The target is dual specificity protein phosphatase 23.

Target sequence: MTHPPANFSWVSKSVAGFAFPREKCELEYIVNDAQITHIITMCHEVPPNISDFRSVKHYHLPVEDLTAASLPVIQKAIEIIKEAEAKNEKVGVHCQLGRGRAGTILACYLAYKNNLDADDAIKELRRLRPKSIDDEQERAVKQYVKSINQL

Starting minibinder sequence: GIIERFGGIELYYDPDFEGNAPLVTSENPEVAEKVEKILKENNIEYKSSDTIYYYAEPGEDEDSEELIEGDAVTFYVSKEKFEEVRELLKKQ

Predicted complex (target, then binder):
């Protein structure tokens, strides 16, 4: 029997956020039930059972707890998501709680995907995933949105 | 968890973690090969994964950074073997 990791939810048909998938049955849910084939880990810790799931591409973009991801990290995470969506594949983004570090990526993704300014993207993320993103992380989302509007 | 870094290796240990304790190598494939050789030569059971790891280096401007894509390998050993593995790797 599988079950989702804590704080699992979809922010689009292709992208989900969740807390650290500590147990193998949580990874089984992500891979087999949710059919996620790309997992982005934003915390220093790597899911211990990930080695059993060779059908998943695993990306490690560590960000220190209680800090905001840098613009290059955000851009890389969004690039991974864009490439997966182009293949009609699904992506999961997580950290420890699935709120701050993962939430930053998810808000940036919503801004990119739905052509939202930073405030609206953050509001939408918090509606979907309560308690996401602190003040410093809000500034990172604003920086990302500014970067894509300067094209 | 507790993080210890030396010789291009990163060890991560969390005493509350159930299952195999992770040993994270650096983004350097030469170091990963050395770690695997040590584990095999000492008959340590392990699992490994091929995670695409990214780390930051300073860019051309002092306020910029560039992400470098590494070939990190994460090795997982049992909690019972963790201290033995730690000591073996530190001898290098």

All structures and binding effects described here are predicted by computation, and none is measured in the laboratory.

## Candidate 1: S48→Y

Binder S48, on strand 4, only grazes target S51. The modeled complex suggests that S48→Y loosens binding relative to the starting design, which remains the current lead. The variant cannot be placed reliably on the target, so its contacts offer no explanation.

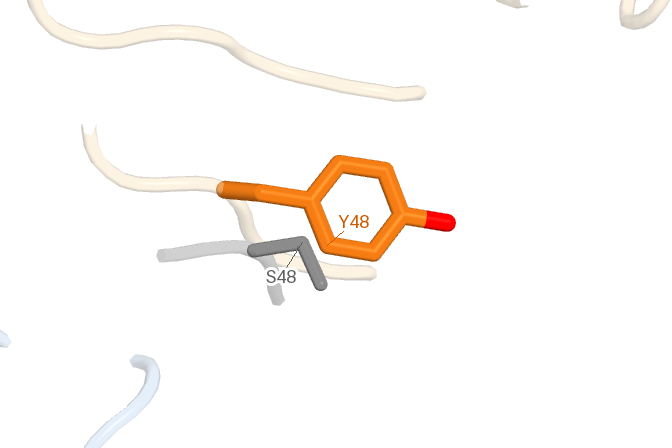
S48→Y, with the old side chain gray and the new one orange; target residues, blue in close-ups, are too distant to appear here. Each close-up shows one of several predicted models, with close polar atoms joined by dashes; the discussion ignores those that don't recur across predictions.

## Candidate 2: E62→Y

Binder E62 lies in a loop and has no lasting contact with the target. Predicted binding with E62→Y worsens, and the change is dropped. The resulting arrangement is uncertain, leaving the cause unknown.

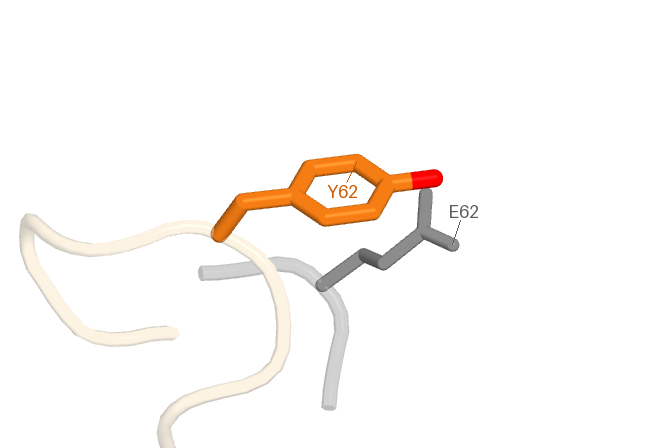
E62→Y, with no target residue near enough to draw.

## Candidate 3: L23→Y + A56→E

Neither L23, on binder strand 3, nor A56, on strand 4, steadily touches the target. Given L23→Y + A56→E, the variant is expected to surpass the current lead in binding, and it takes over.

Y23 hydrogen-bonds to the backbone of target H44 and rests against V46, while E56 hydrogen-bonds to target S70. Elsewhere, binder E69 gains a salt bridge to target K76, binder Y76 shifts from target P48 to S51, and binder E65 loses its hold on target S70 and P72. The longer side chains probably reach target loops that the old ones could not, although neither change can be credited alone.

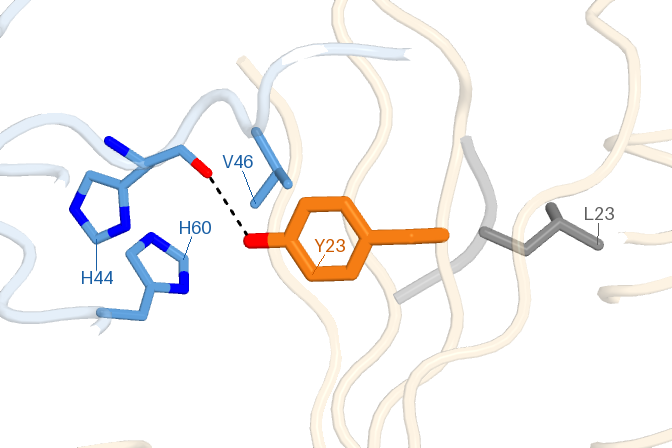
L23→Y beside target H44, V46 and H60.

## Candidate 4: E56→D + L67→V

Binder E56 hydrogen-bonds to target S70, and L67, on binder strand 5, lies against the target helix at P72, V73 and K76. Here both are shortened, through E56→D + L67→V. Predicted binding is greatly diminished, and the current lead stands. No dependable complex emerges, so insufficient reach at either site is only a possible cause.

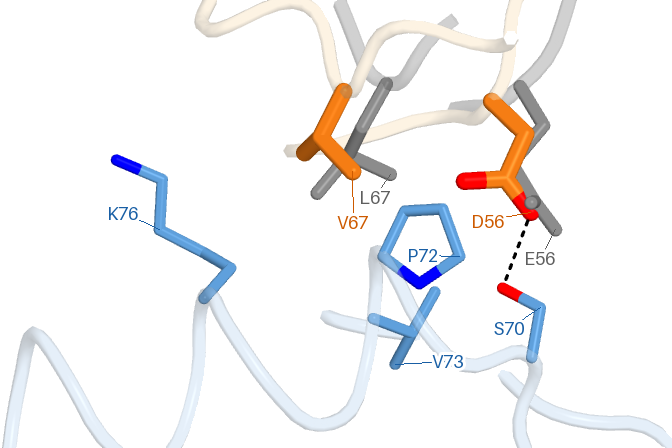
E56→D + L67→V with target S70, P72, V73 and K76.

## Candidate 5: Y53→T

Y53, on binder strand 4, sits against target H60 and P62. Y53→T weakens predicted affinity and is not kept. Threonine retains target H60 but misses P62, suggesting that a ring spans this surface better. Binder I3, I52 and E69 also lose their respective contacts with target H44, K57 and K76.

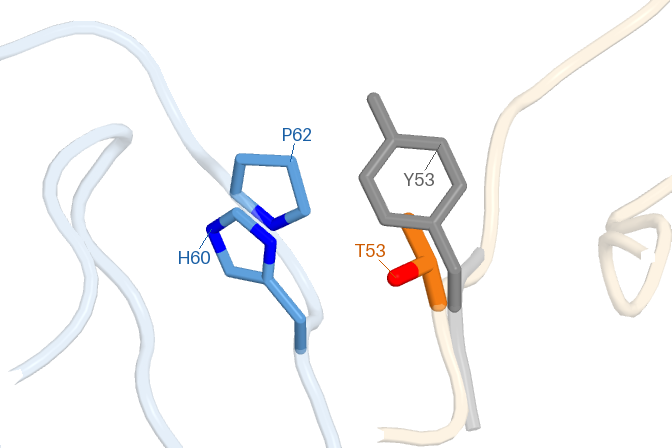
Y53→T next to target H60 and P62.

## Candidate 6: F17→W + Y23→E

Binder loop residue F17 touches target F20, E45 and Q96, while binder Y23 engages target H44 and V46. The modeled complex suggests that F17→W + Y23→E loosens binding, so the current lead is retained.

W17 keeps only target Q96, and E23 lies against target E45 while hydrogen-bonding to the V46 backbone. Hydrogen bonds appear elsewhere to target R22, N49 and S51, but the salt bridge to target K76 and binder Y76's contact with target S51 disappear. A poorly fitting tryptophan or the proximity of like charges could be responsible.

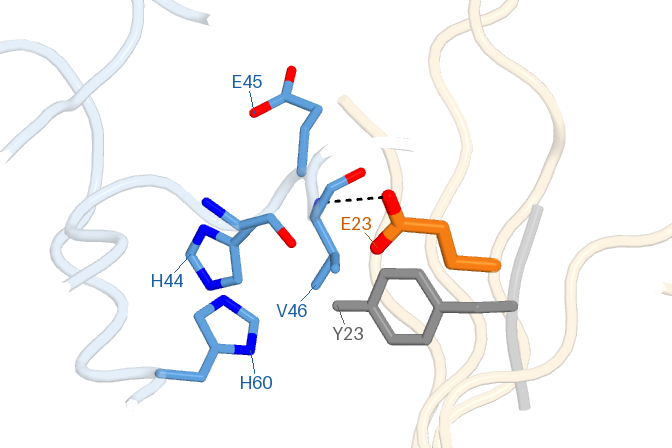
Y23→E among target H44, E45, V46 and H60.

## Candidate 7: Y53→F + E56→I

On binder strand 4, Y53 contacts target H60 and P62, and E56 bonds to target S70. Given Y53→F + E56→I, the variant is expected to fall far short of the current lead in binding and is set aside. Its placement is too uncertain to interpret. Both changes remove a polar group, but their effects cannot be separated.

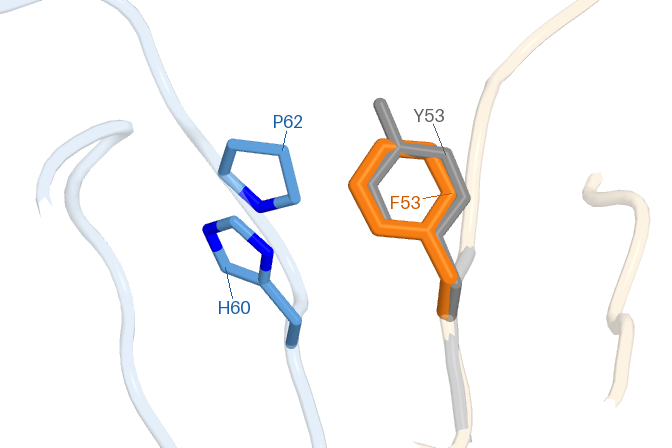
Y53→F with target H60 and P62.

## Candidate 8: I52→T + E56→R

Binder I52 pairs strand 4 with a target strand through backbone hydrogen bonds to H58 and H60, and its side chain meets target K57 and Y59. Binder E56 bonds to target S70. When I52→T + E56→R is examined, computed binding is sharply diminished, and neither change is kept.

There is no trustworthy model of this complex. Threonine may provide too little nonpolar cover for the paired strands, or the charge reversal at binder position 56 may be unfavorable.

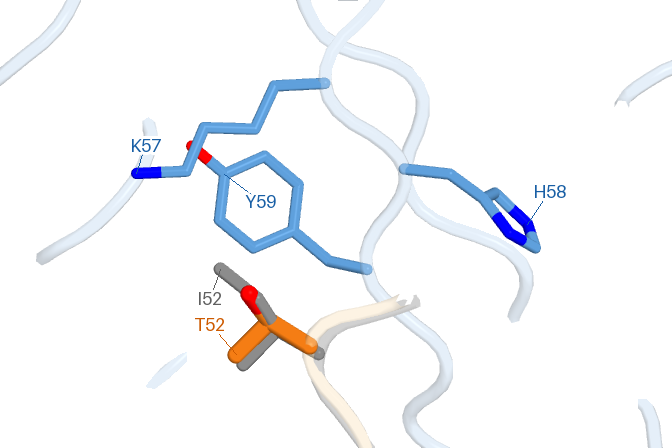
I52→T alongside target K57, H58 and Y59.

## Candidate 9: Y76→F

Y76, on binder strand 5, contacts target V46 and S51. Y76→F improves predicted affinity and enters the current lead.

F76 nestles among target V46, P47, P48 and I50, and binder T51 gains a hydrogen bond to the backbone of target H58. Only a hydroxyl has been removed. Because that group is costly to bury without a partner, its loss probably lets the ring settle into this nonpolar patch.

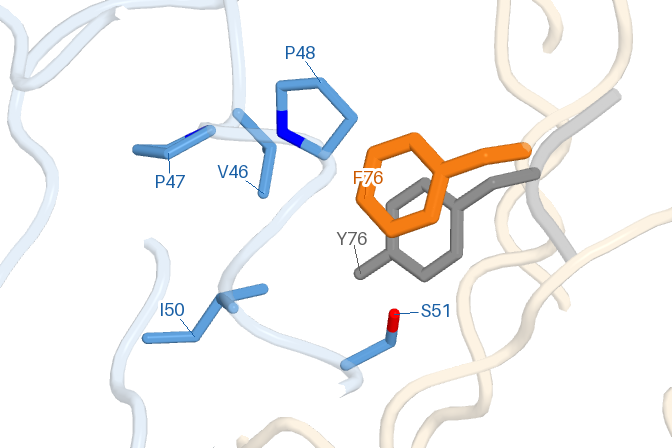
Y76→F with target V46, P47, P48, I50 and S51.

## Candidate 10: I3→H + N20→S

I3, on binder strand 1, rests on target H44, and binder loop residue N20 on target E45. The modeled complex suggests that I3→H + N20→S tightens binding, and both changes carry forward. The new residues only brush those same partners, so the contacts do not account for the gain.

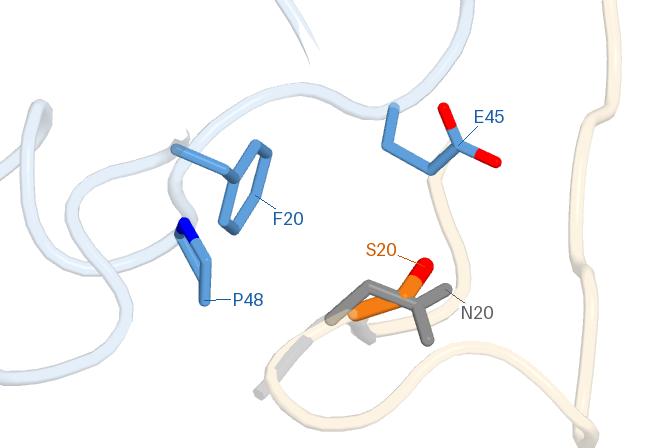
N20→S near target F20, E45 and P48.

## Candidate 11: K47→S + Y54→S

On binder strand 4, K47 forms a salt bridge with target D52. Binder Y54 lies against target Y59, L61 and K76 and pairs with the backbone of H60. Predicted binding with K47→S + Y54→S worsens, leaving the current lead in place.

S47 hydrogen-bonds to target S51 instead, while S54 preserves the backbone pairing but otherwise touches only target L61. The loss likely reflects the missing charge pair, the missing aromatic surface, or both.

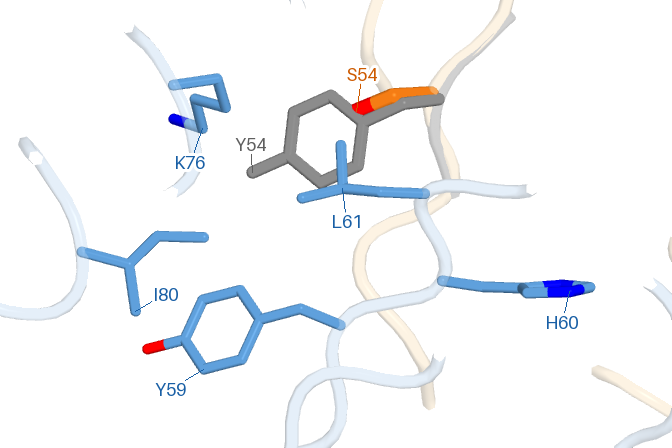
Y54→S with target Y59, H60, L61, K76 and I80.

## Candidate 12: E56→L

Binder E56, the hydrogen-bond partner of target S70, now changes alone. Given E56→L, the variant is expected to roughly equal the current lead in binding, and glutamate stays.

Leucine leans on target V73, apparently trading a polar contact for a comparable nonpolar one. Losing the bond to target S70 is therefore unlikely, by itself, to explain candidates 4, 7 and 8.

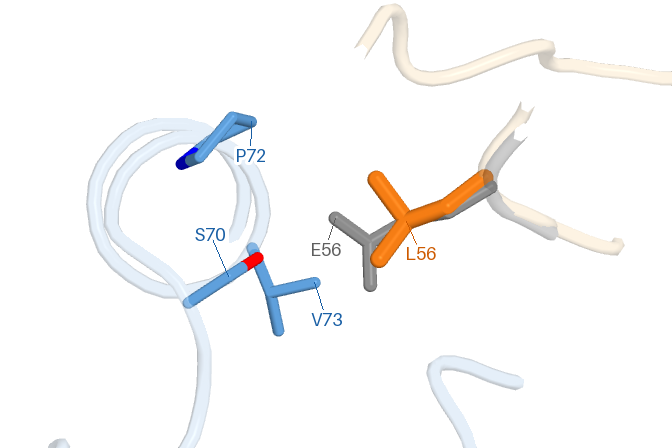
E56→L beside target S70, P72 and V73.

## Candidate 13: D14→S + E65→D

Binder loop residue D14 sits near the similarly charged target E45, and E65, on binder strand 5, skims target P72. Here D14→S + E65→D is examined. Predicted binding is essentially unaffected, and the pair is not adopted. S14 and D65 make only marginal contact with the same partners, so any relief of repulsion brings no evident net benefit.

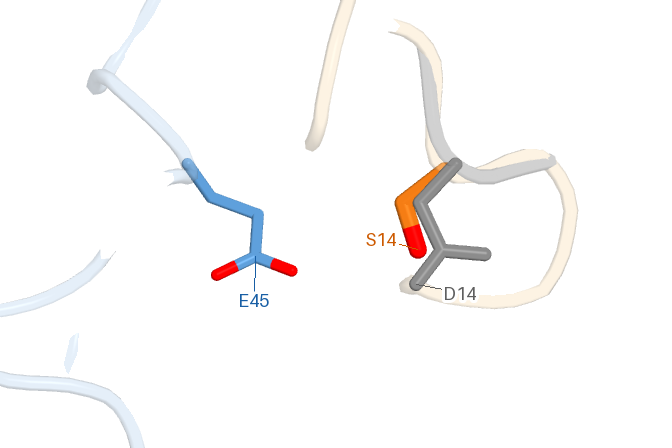
D14→S near target E45.

## Candidate 14: E18→D + S49→T

Binder loop residue E18 has a backbone hydrogen bond with target R22, and S49, on binder strand 4, touches target S51. E18→D + S49→T leaves predicted affinity about as it is, and the current lead continues. D18 forms a salt bridge with target R22, and T49 reaches target I50 as well as S51. These conservative changes seem to exchange contacts of similar worth.

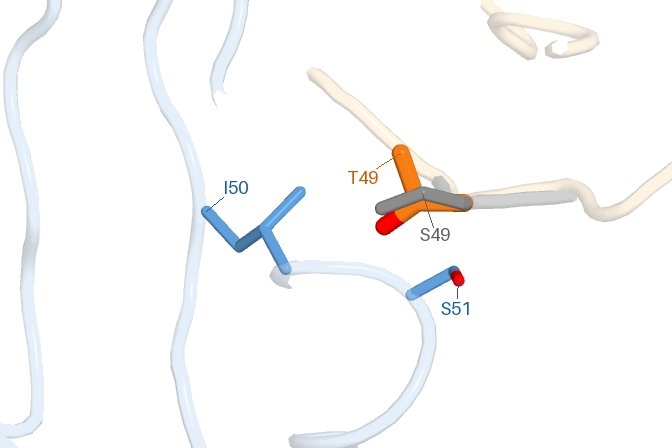
S49→T with target I50 and S51.

## Candidate 15: L67→F + F76→Y

On binder strand 5, L67 meets target P72, V73 and K76, while F76 covers target V46, P47, P48 and I50. The modeled complex suggests that L67→F + F76→Y loosens binding severely, and both changes are discarded.

F67 retains only target P72, and Y76 returns to target V46 and S51. Binder T51 loses its bond to the target H58 backbone, and binder Y54 parts from target Y59. Restoring the hydroxyl probably undoes the gain of candidate 9, and a rigid ring may fit the helix less well than leucine.

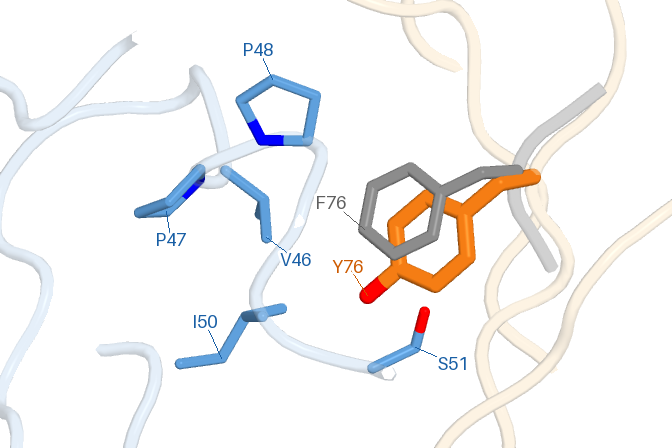
F76→Y with target V46, P47, P48, I50 and S51.

## Candidate 16: D14→N + S26→G

Binder D14 holds a negative charge close to target E45, whereas S26, on binder strand 3, has no persistent target contact. Predicted binding with D14→N + S26→G improves, making this variant the current lead.

N14 rests against target E45 and hydrogen-bonds to it, G26 makes no steady contact, and binder Y53 loses target P62. The amide plausibly turns repulsion into a hydrogen bond, which serine does not supply in candidate 13, although a contribution from G26 cannot be excluded.

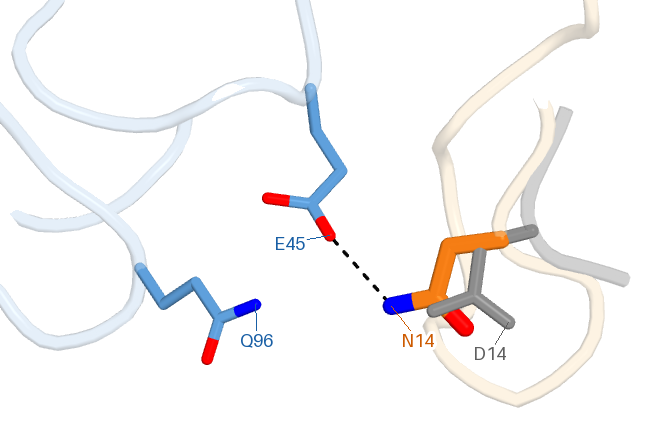
D14→N beside target E45 and Q96.

## What the target favors

The best design overall is candidate 16, which is predicted to bind far better than the start, with a confidently modeled interface. It carries I3→H + D14→N + N20→S + L23→Y + S26→G + A56→E + Y76→F.

Final sequence: GIHERFGGIELYYNPDFEGSAPYVTGENPEVAEKVEKILKENNIEYKSSDTIYYYEEPGEDEDSEELIEGDAVTFFVSKEKFEEVRELLKKQ

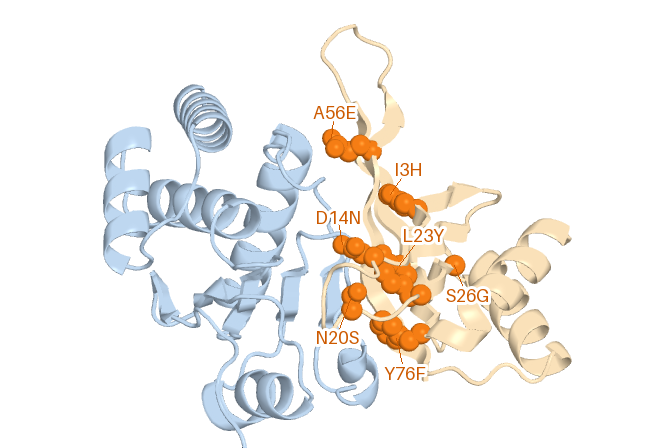
The whole final complex, with the target pale blue, the binder pale orange and side chains that differ from the start as orange spheres.

The predictions favor a binder whose strand 4 pairs with the target backbone at H58 and H60, supported by nonpolar I52 and aromatic Y53 and Y54. On binder strand 5, they favor leucine at 67 against the target helix and phenylalanine at 76 against target V46, P47, P48 and I50, the latter being the only gain traced to a single change.

Around target H44 and E45, neutral hydrogen-bond donors such as binder Y12, N14 and Y23 appear preferable to acids, with binder F17 packing nearby. Binder position 56 accepts either glutamate reaching target S70 or leucine touching target V73.

The predictions argue against a hydroxyl on the ring at binder position 76, threonine at 53 and tyrosine at 48 or 62. Less certainly, because the evidence comes from paired changes, they also discourage resizing L67, making I52 polar, and trimming K47 and Y54 to serine.